User: The target is Glutaredoxin 3, possibly just one domain of it, and the binder is a nanobody.

Target sequence: MSWVMMTKPGCNYCTKAKALLKSNNISFSVSDHDTPEKVQRFKDAGYTTFPQIFHDGVRIGGFDDLEQYLEV

Starting nanobody: DVQLVESGGGLVQAGGSLRLSCAASGFTDENATLYWGRQAPGKGREWVSFIILVGDIVAYASSVKGRFTISRDNAKNTLYLQMNNLKPEDTALYYCAKLEPRGGRYSLSWGQGTQVTVSS

The predicted pose of the binder on its target:
């Protein structure tokens, strides 16, 4: 199983999403979008908000979607 | 119509290396995830490695981490898997797959696969 989170500097919902994954004992990788080029690629792919969370390469969505996904 | 064609499989002794290729015949969306998966005899499919194209984020299954390397060549529209220090338990049909968003859902495409056999 592999969890990946796309983040940006200063992102409050990214902090919340990290805490939620940690509280569920889920290890994850972070891809921080800390340059204008990275942010532009993110936007060009059709994403508008951070975080974006992936499980085994499948996009779950943002923080609210993560809460729903883990509601078991 | 996207077709995925794997190549580079074969018979190799344990400790050896192989490089797999996956050629895509169509456009690949930047919001896609590309996978290398495998299926051993009598077992289900498992992903081995993937790349999330936005951000070029790579991941590996724990059984192959440190031995396998995923990469792609955008100019050739080709996905690669470099497999080093191969073990008999790596014996499987290896396939590539593409997962793309489609109208609020996902479309999954995969190839026929290429056989990798690792002898002791």
């Amino acid at each position: 199983m592999s969890w990946v989170m796309m983040t940006k500097p200063g992102c409050n919902y990214c902090t919340k999403a990290k805490a939620l994954l940690k509280s569920n004992n889920i290890s994850f990788s972070v891809s921080d979008h800390d340059t204008p080029e990275k942010v532009q690629r993110f936007k060009d792919a059709g994403y508008t908000t951070f975080p974006q969370i992936f499980h085994d390469g499948v996009r779950i969505g943002g923080f609210d979607d993560l809460e729903q996904y883990l509601e078991v | 119509d996207v077709q995925l064609v794997e190549s580079g499989g074969g018979l190799v002794q344990a400790g050896g290396s192989l490089r797999l290729s996956c050629a895509a015949s169509g456009f690949t969306d930047e919001n896609a995830t590309l996978y290398w998966g495998r299926q051993a005899p009598g077992k289900g499919r498992e992903w081995v490695s993937f790349i999330i194209l936005v951000g070029d984020i790579v991941a590996y299954a724990s059984s192959v981490k440190g031995r396998f390397t995923i990469s792609r060549d955008n100019a050739k529209n080709t996905l690669y898997l470099q497999m080093n220090n191969l073990k008999p338990e790596d014996t499987a049909l290896y396939y590539c797959a593409k997962l793309e968003p489609r109208g609020g859902r996902y479309s999954l495409s995969w190839g026929q696969g290429t056989q990798v056999t690792v002898s002791s």

What is the site like?

Model: It spans target strand residues V4, M6, S31, F54, V58 and R59, a helical patch around R41 and A45, and loop residues including S2, Y47, D56 and G57. Numbering runs sequentially along each chain, without an antibody scheme. All structures and outcomes here are computed predictions, and none is measured.

User: What does the replacement F50M do in the nanobody's CDR2?

Model: The mutant ranks far lower than its parent, the best design so far. F50 rests against target S2, D56 and G57, whereas methionine leaves the nanobody without a reliable placement. A flexible chain may be a poor substitute for a flat ring against this loop.

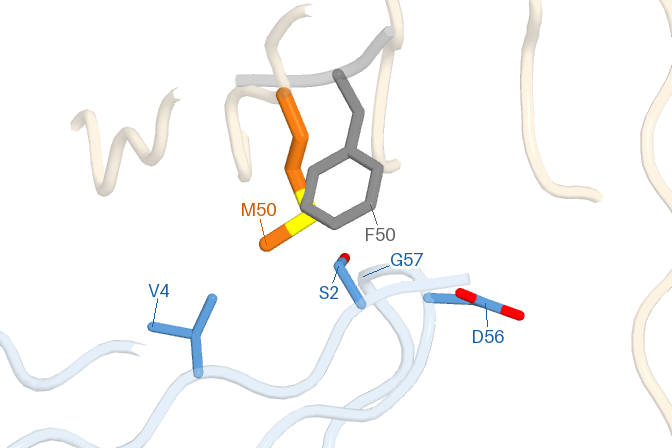
F50M is shown with target S2, V4, D56 and G57, with the old side chain gray, the new one orange and target residues blue. Only one of the repeated predictions is pictured each time, with dashes for its possible hydrogen bonds; only those that persist from model to model count as bonds in the text.

User: And P101W, in CDR3?

Model: The modelled interface improves, and this mutant becomes the parent. Proline has no steady target contact, and tryptophan only grazes target R59, so the contacts hardly explain the gain.

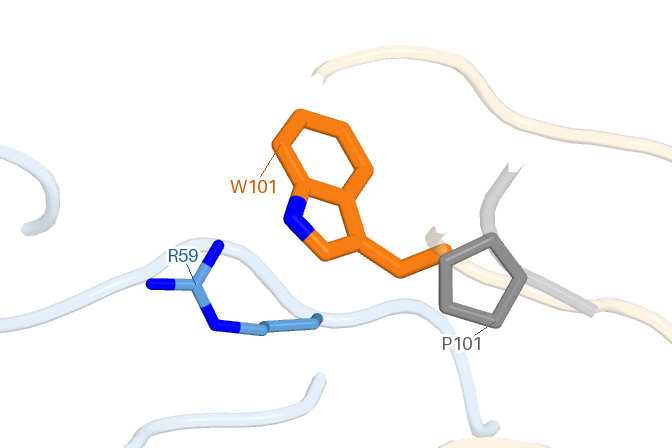
P101W is shown with target R59.

User: How does G55A in CDR2 fare?

Model: It ranks about level and is not kept. Glycine skims target S31 and R41, while alanine meets target M6 and makes a backbone hydrogen bond to S31. Binder D56 loses its salt bridge to R41, and binder V54 its contact with target F42, which may cancel the benefit.

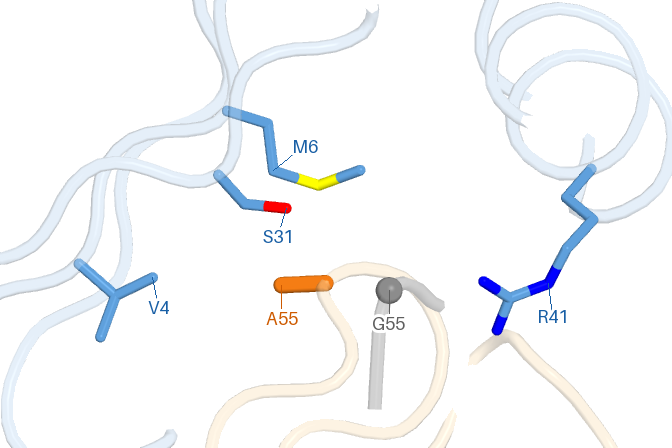
G55A appears with target V4, M6, S31 and R41.

User: What about G55S together with Y106D in CDR3?

Model: The calculation has no real preference, so the parent stays. Serine hydrogen-bonds to target H33, and binder V54 trades contact with target F42 for a backbone hydrogen bond to R41. Aspartate gives up tyrosine's contact with target V58 and its hydrogen bond to the R59 backbone. The two replacements' effects cannot be separated here.

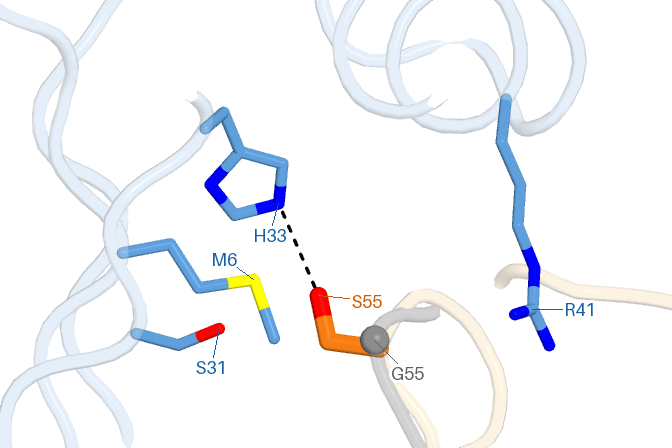
G55S appears with target M6, S31, H33 and R41.

User: What happens with Y35L in CDR1?

Model: It is strongly disfavored. Y35 hydrogen-bonds to the backbone of target D56 and lies against D56 and G57, but with leucine no convincing complex emerges. Leucine probably lacks the reach and hydrogen-bond donor that this loop calls for.

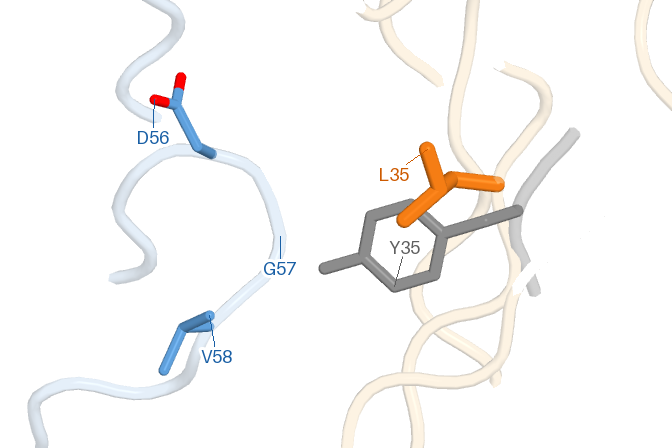
Y35L is drawn with target D56, G57 and V58.

User: And Y35N?

Model: This mutant also ranks far lower, with no dependable binding geometry. Asparagine can donate a hydrogen bond, but is presumably too short to reach the target backbone as tyrosine does.

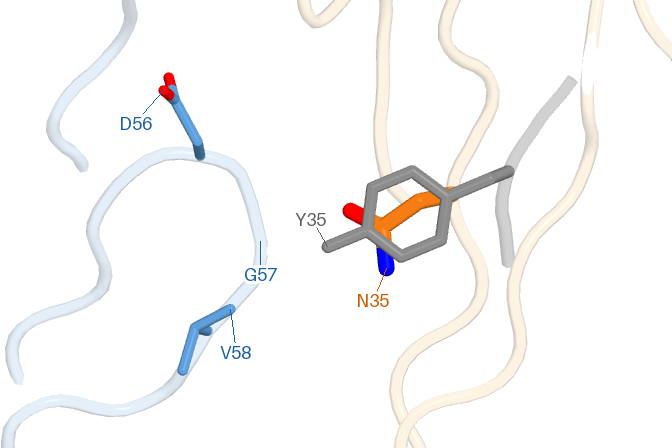
Y35N is drawn with target D56, G57 and V58.

User: Suppose Y35L is paired with G55E?

Model: The calculation heavily disfavors the pair and cannot settle on a placement. Y35L, which removes the donor to target D56, does this alone, so glutamate's own effect is unknown.

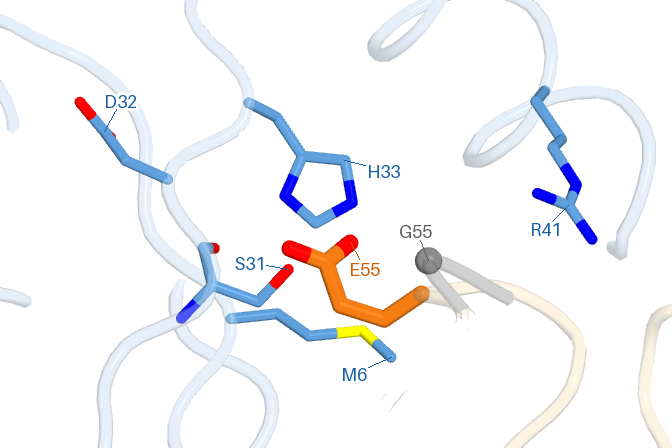
G55E, laid onto the earlier design's pose, is shown with target M6, S31, D32, H33 and R41.

User: What does Y106F do?

Model: The modelled interface deteriorates. Tyrosine touches target V58 and hydrogen-bonds to the R59 backbone, whereas phenylalanine sits against target Y47 and R59. The mutant containing Y106D loses that bond too and holds level, so the ring's changed contacts may matter more than the missing hydroxyl.

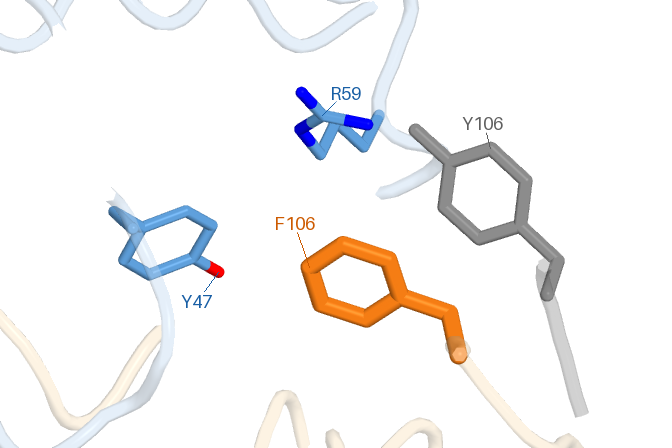
Y106F is shown with target Y47 and R59, with the old binder laid onto the new pose.

User: How about N31F in CDR1 with F50K?

Model: Together they rank far lower. In the parent, N31 brushes target A45 and Y47, and F50 covers target S2, D56 and G57; the mutant has no trustworthy arrangement. Given F50M, losing the ring is a plausible cause, though neither replacement is isolated.

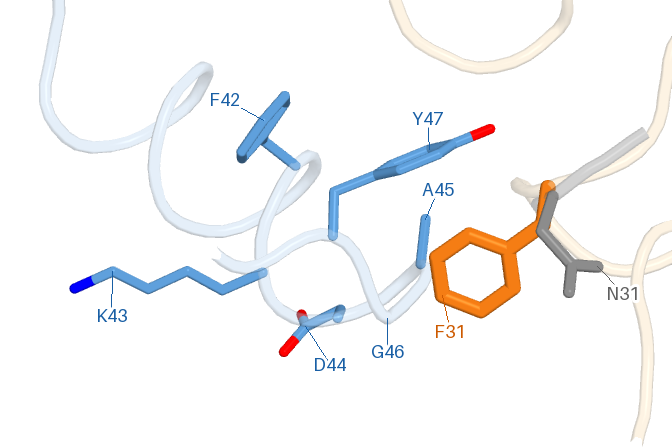
N31F, laid onto the earlier design's pose, is shown with target F42, K43, D44, A45, G46 and Y47.

User: And D29P with E30L, both in CDR1?

Model: The pair is favored, and both join W101 in the parent. E30's salt bridge with target R41 gives way to leucine lying along R41, D44 and A45, and binder Y106 gains contact with target R59. Position 29 has no steady contact before or after. Leucine may suit the helix's nonpolar atoms and proline may stiffen the loop, but the credit cannot be divided.

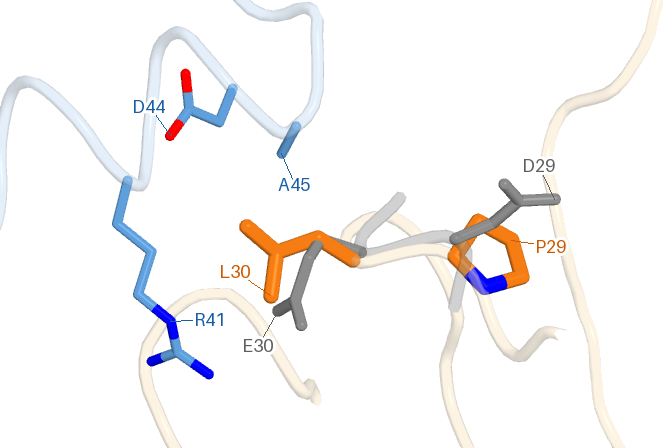
E30L and D29P appear with target R41, D44 and A45.

User: What comes of F50H with I52M in CDR2?

Model: The modelled interface deteriorates sharply. Methionine keeps isoleucine's contacts with target V4, F54 and G57, but histidine retains only target D56, losing S2 and G57. Binder framework residue W47 also leaves target S2 and D56, and binder I57 leaves target M6. This hints again at position 50, although I52M may contribute.

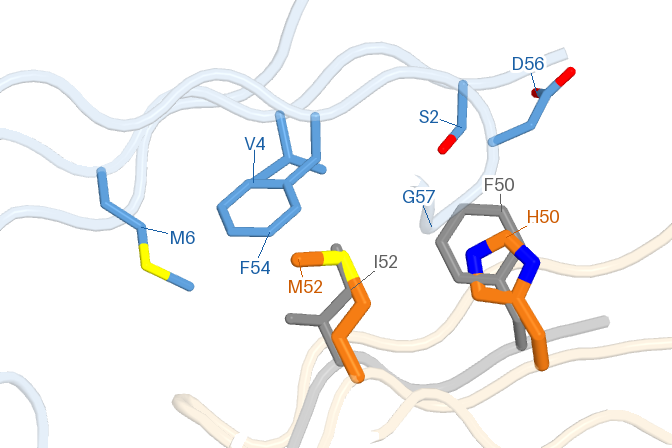
I52M and F50H appear with target S2, V4, M6, F54, D56 and G57.

User: What about S107Y in CDR3?

Model: The ranking is essentially unchanged, and serine stays. Neither residue makes lasting contact with the target, so the added ring seems to have nothing to engage.

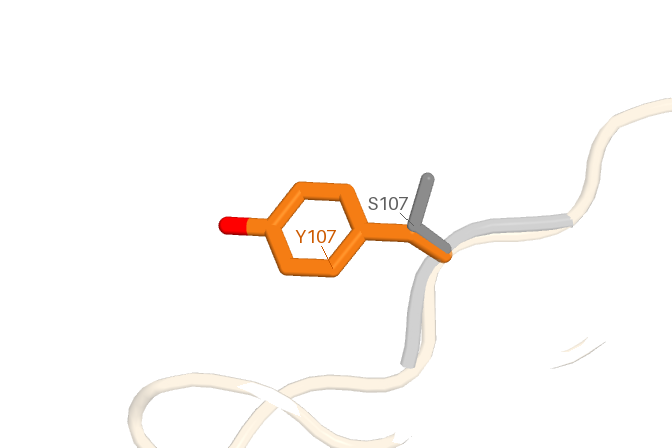
S107Y is shown with no target residue close enough to draw.

User: How does G55A fare on the current parent?

Model: It ranks higher and is carried forward. Glycine's faint contacts with target M6, S31 and R41 give way to firmer contact with M6 and a backbone hydrogen bond to S31. Binder D56 again loses its salt bridge to R41, and binder I57 loses M6. The same replacement is neutral before D29P and E30L, so its value appears to depend on the surrounding design.

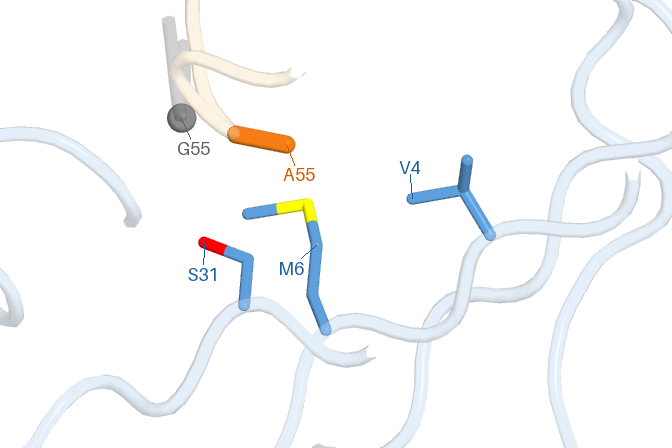
G55A is drawn with target V4, M6 and S31.

User: And Y106D by itself?

Model: It is neither favored nor disfavored, and the parent keeps tyrosine. Aspartate only brushes target V58, giving up close contact with V58 and R59 and the bond to the R59 backbone. Those interactions apparently add little overall.

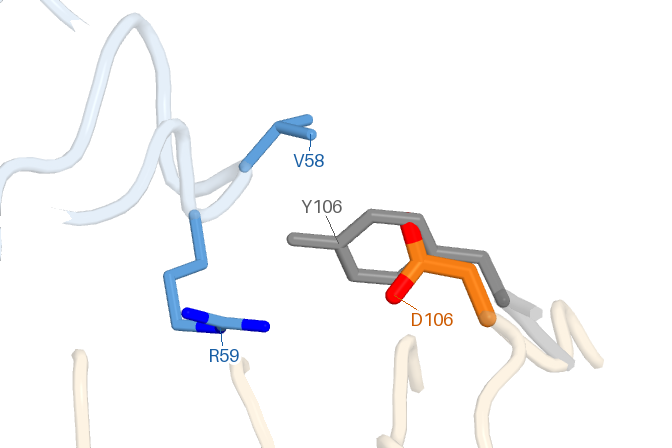
Y106D is drawn with target V58 and R59.

User: What does A55L do?

Model: This mutant ranks lower. Leucine still meets target M6, but the backbone hydrogen bond to S31 disappears. Binder I57 loses target S31 and binder W47 loses target S2, although binder D56 regains its salt bridge to R41. The larger side chain probably nudges CDR2 off the strand.

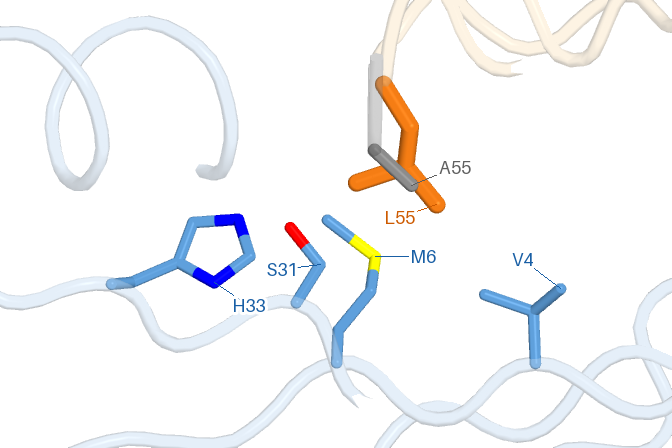
A55L is shown with target V4, M6, S31 and H33.

User: How about N31L with A59L in CDR2?

Model: The calculation disfavors them by a wide margin. L31 keeps asparagine's contacts with target A45 and Y47, while L59 presses on target S2 and V4, where alanine only skims S2. Binder W47 loses target S2 and D56, and binder V54 loses target R41. Bulk at 59 may displace W47, but neither replacement is tested alone.

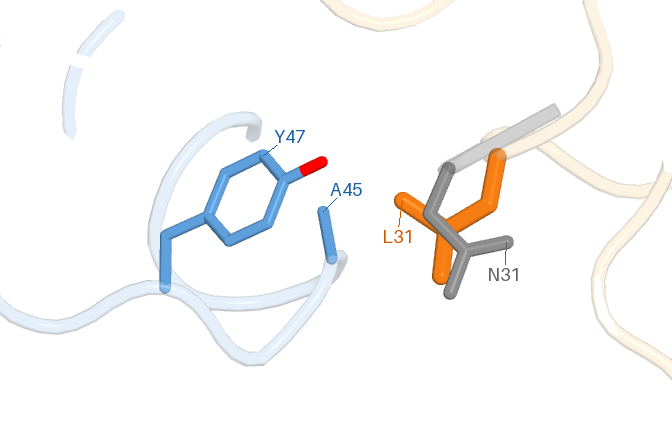
N31L is shown with target A45 and Y47.

User: And V54W in CDR2?

Model: It ranks far below the parent. Valine nestles among target M6, R41, A45 and Y47, while the tryptophan mutant finds no credible docking position. This largely nonpolar hollow is probably too small for a double ring.

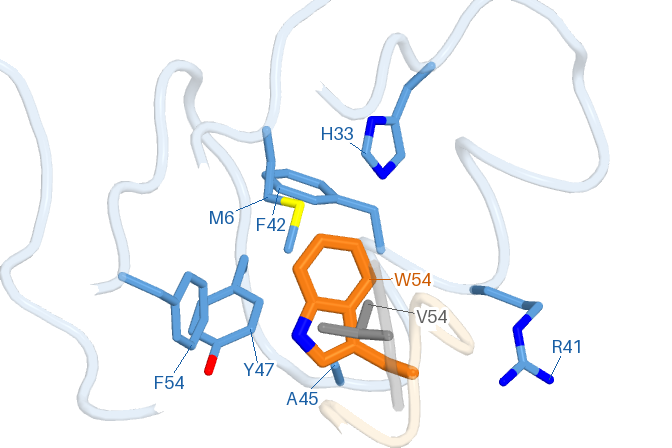
V54W appears with target M6, H33, R41, F42, A45, Y47 and F54.

User: What happens with Y35R?

Model: The modelled interface deteriorates. Arginine preserves the hydrogen bond to the target D56 backbone but loses contact with G57. Binder L99 also leaves target V58, while W101 settles against target R59. Unlike leucine or asparagine, arginine still gives a defined complex, suggesting that a long donor does part of tyrosine's job and the ring does the rest.

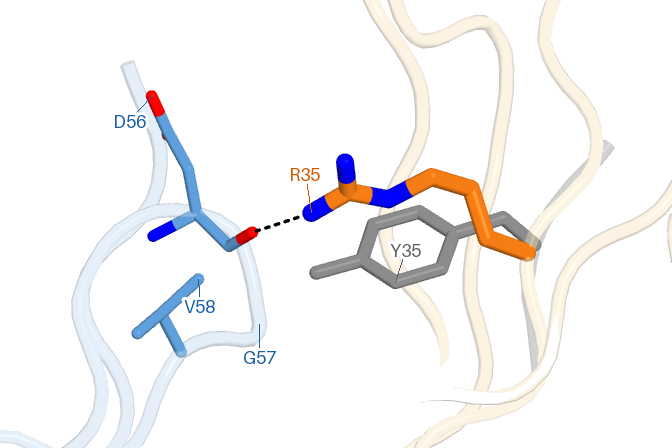
Y35R appears with target D56, G57 and V58.

User: Which design ranks highest overall?

Model: The one carrying D29P, E30L, G55A and P101W. It ranks far above the start, and its predicted interface is moderately confident.

Its sequence is: DVQLVESGGGLVQAGGSLRLSCAASGFTPLNATLYWGRQAPGKGREWVSFIILVADIVAYASSVKGRFTISRDNAKNTLYLQMNNLKPEDTALYYCAKLEWRGGRYSLSWGQGTQVTVSS

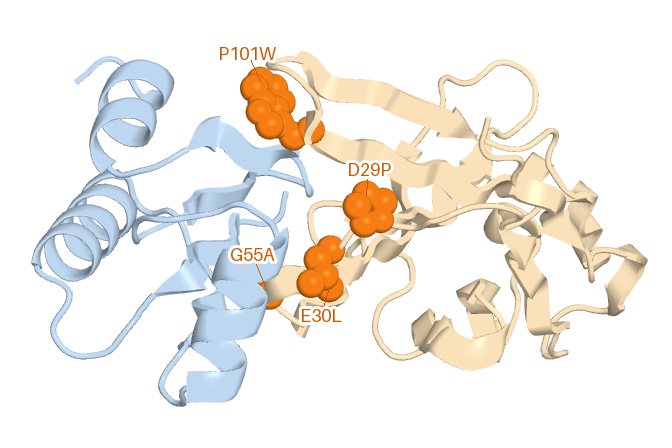
The whole final complex is shown with the target pale blue, the binder pale orange and side chains that differ from the start as orange spheres.

User: What does this target want from a binder?

Model: At the target's D56–G57 loop, the predictions favor two aromatic binder residues: phenylalanine at 50 to cover the surface, and tyrosine at 35 to combine a ring with a hydrogen bond to the backbone. Binder T33, W47 and I52 also contact this loop, though none is varied alone.

Around target M6 and S31, they favor compact nonpolar side chains, with valine at binder 54 and alanine at 55. Alanine's advantage appears only once the binder has P29 and L30, a favored pair that sets leucine against the target's R41 helix. In CDR3, tryptophan is preferred to proline at 101 for unclear reasons, and 106 accepts tyrosine or aspartate better than phenylalanine.

The predictions argue against replacing binder Y35 or F50, putting bulky residues at 54 or 55, or combining leucines at 31 and 59. Salt bridges to target R41 appear dispensable, since the highest-ranked design gives up both and relies on close fit and backbone hydrogen bonds.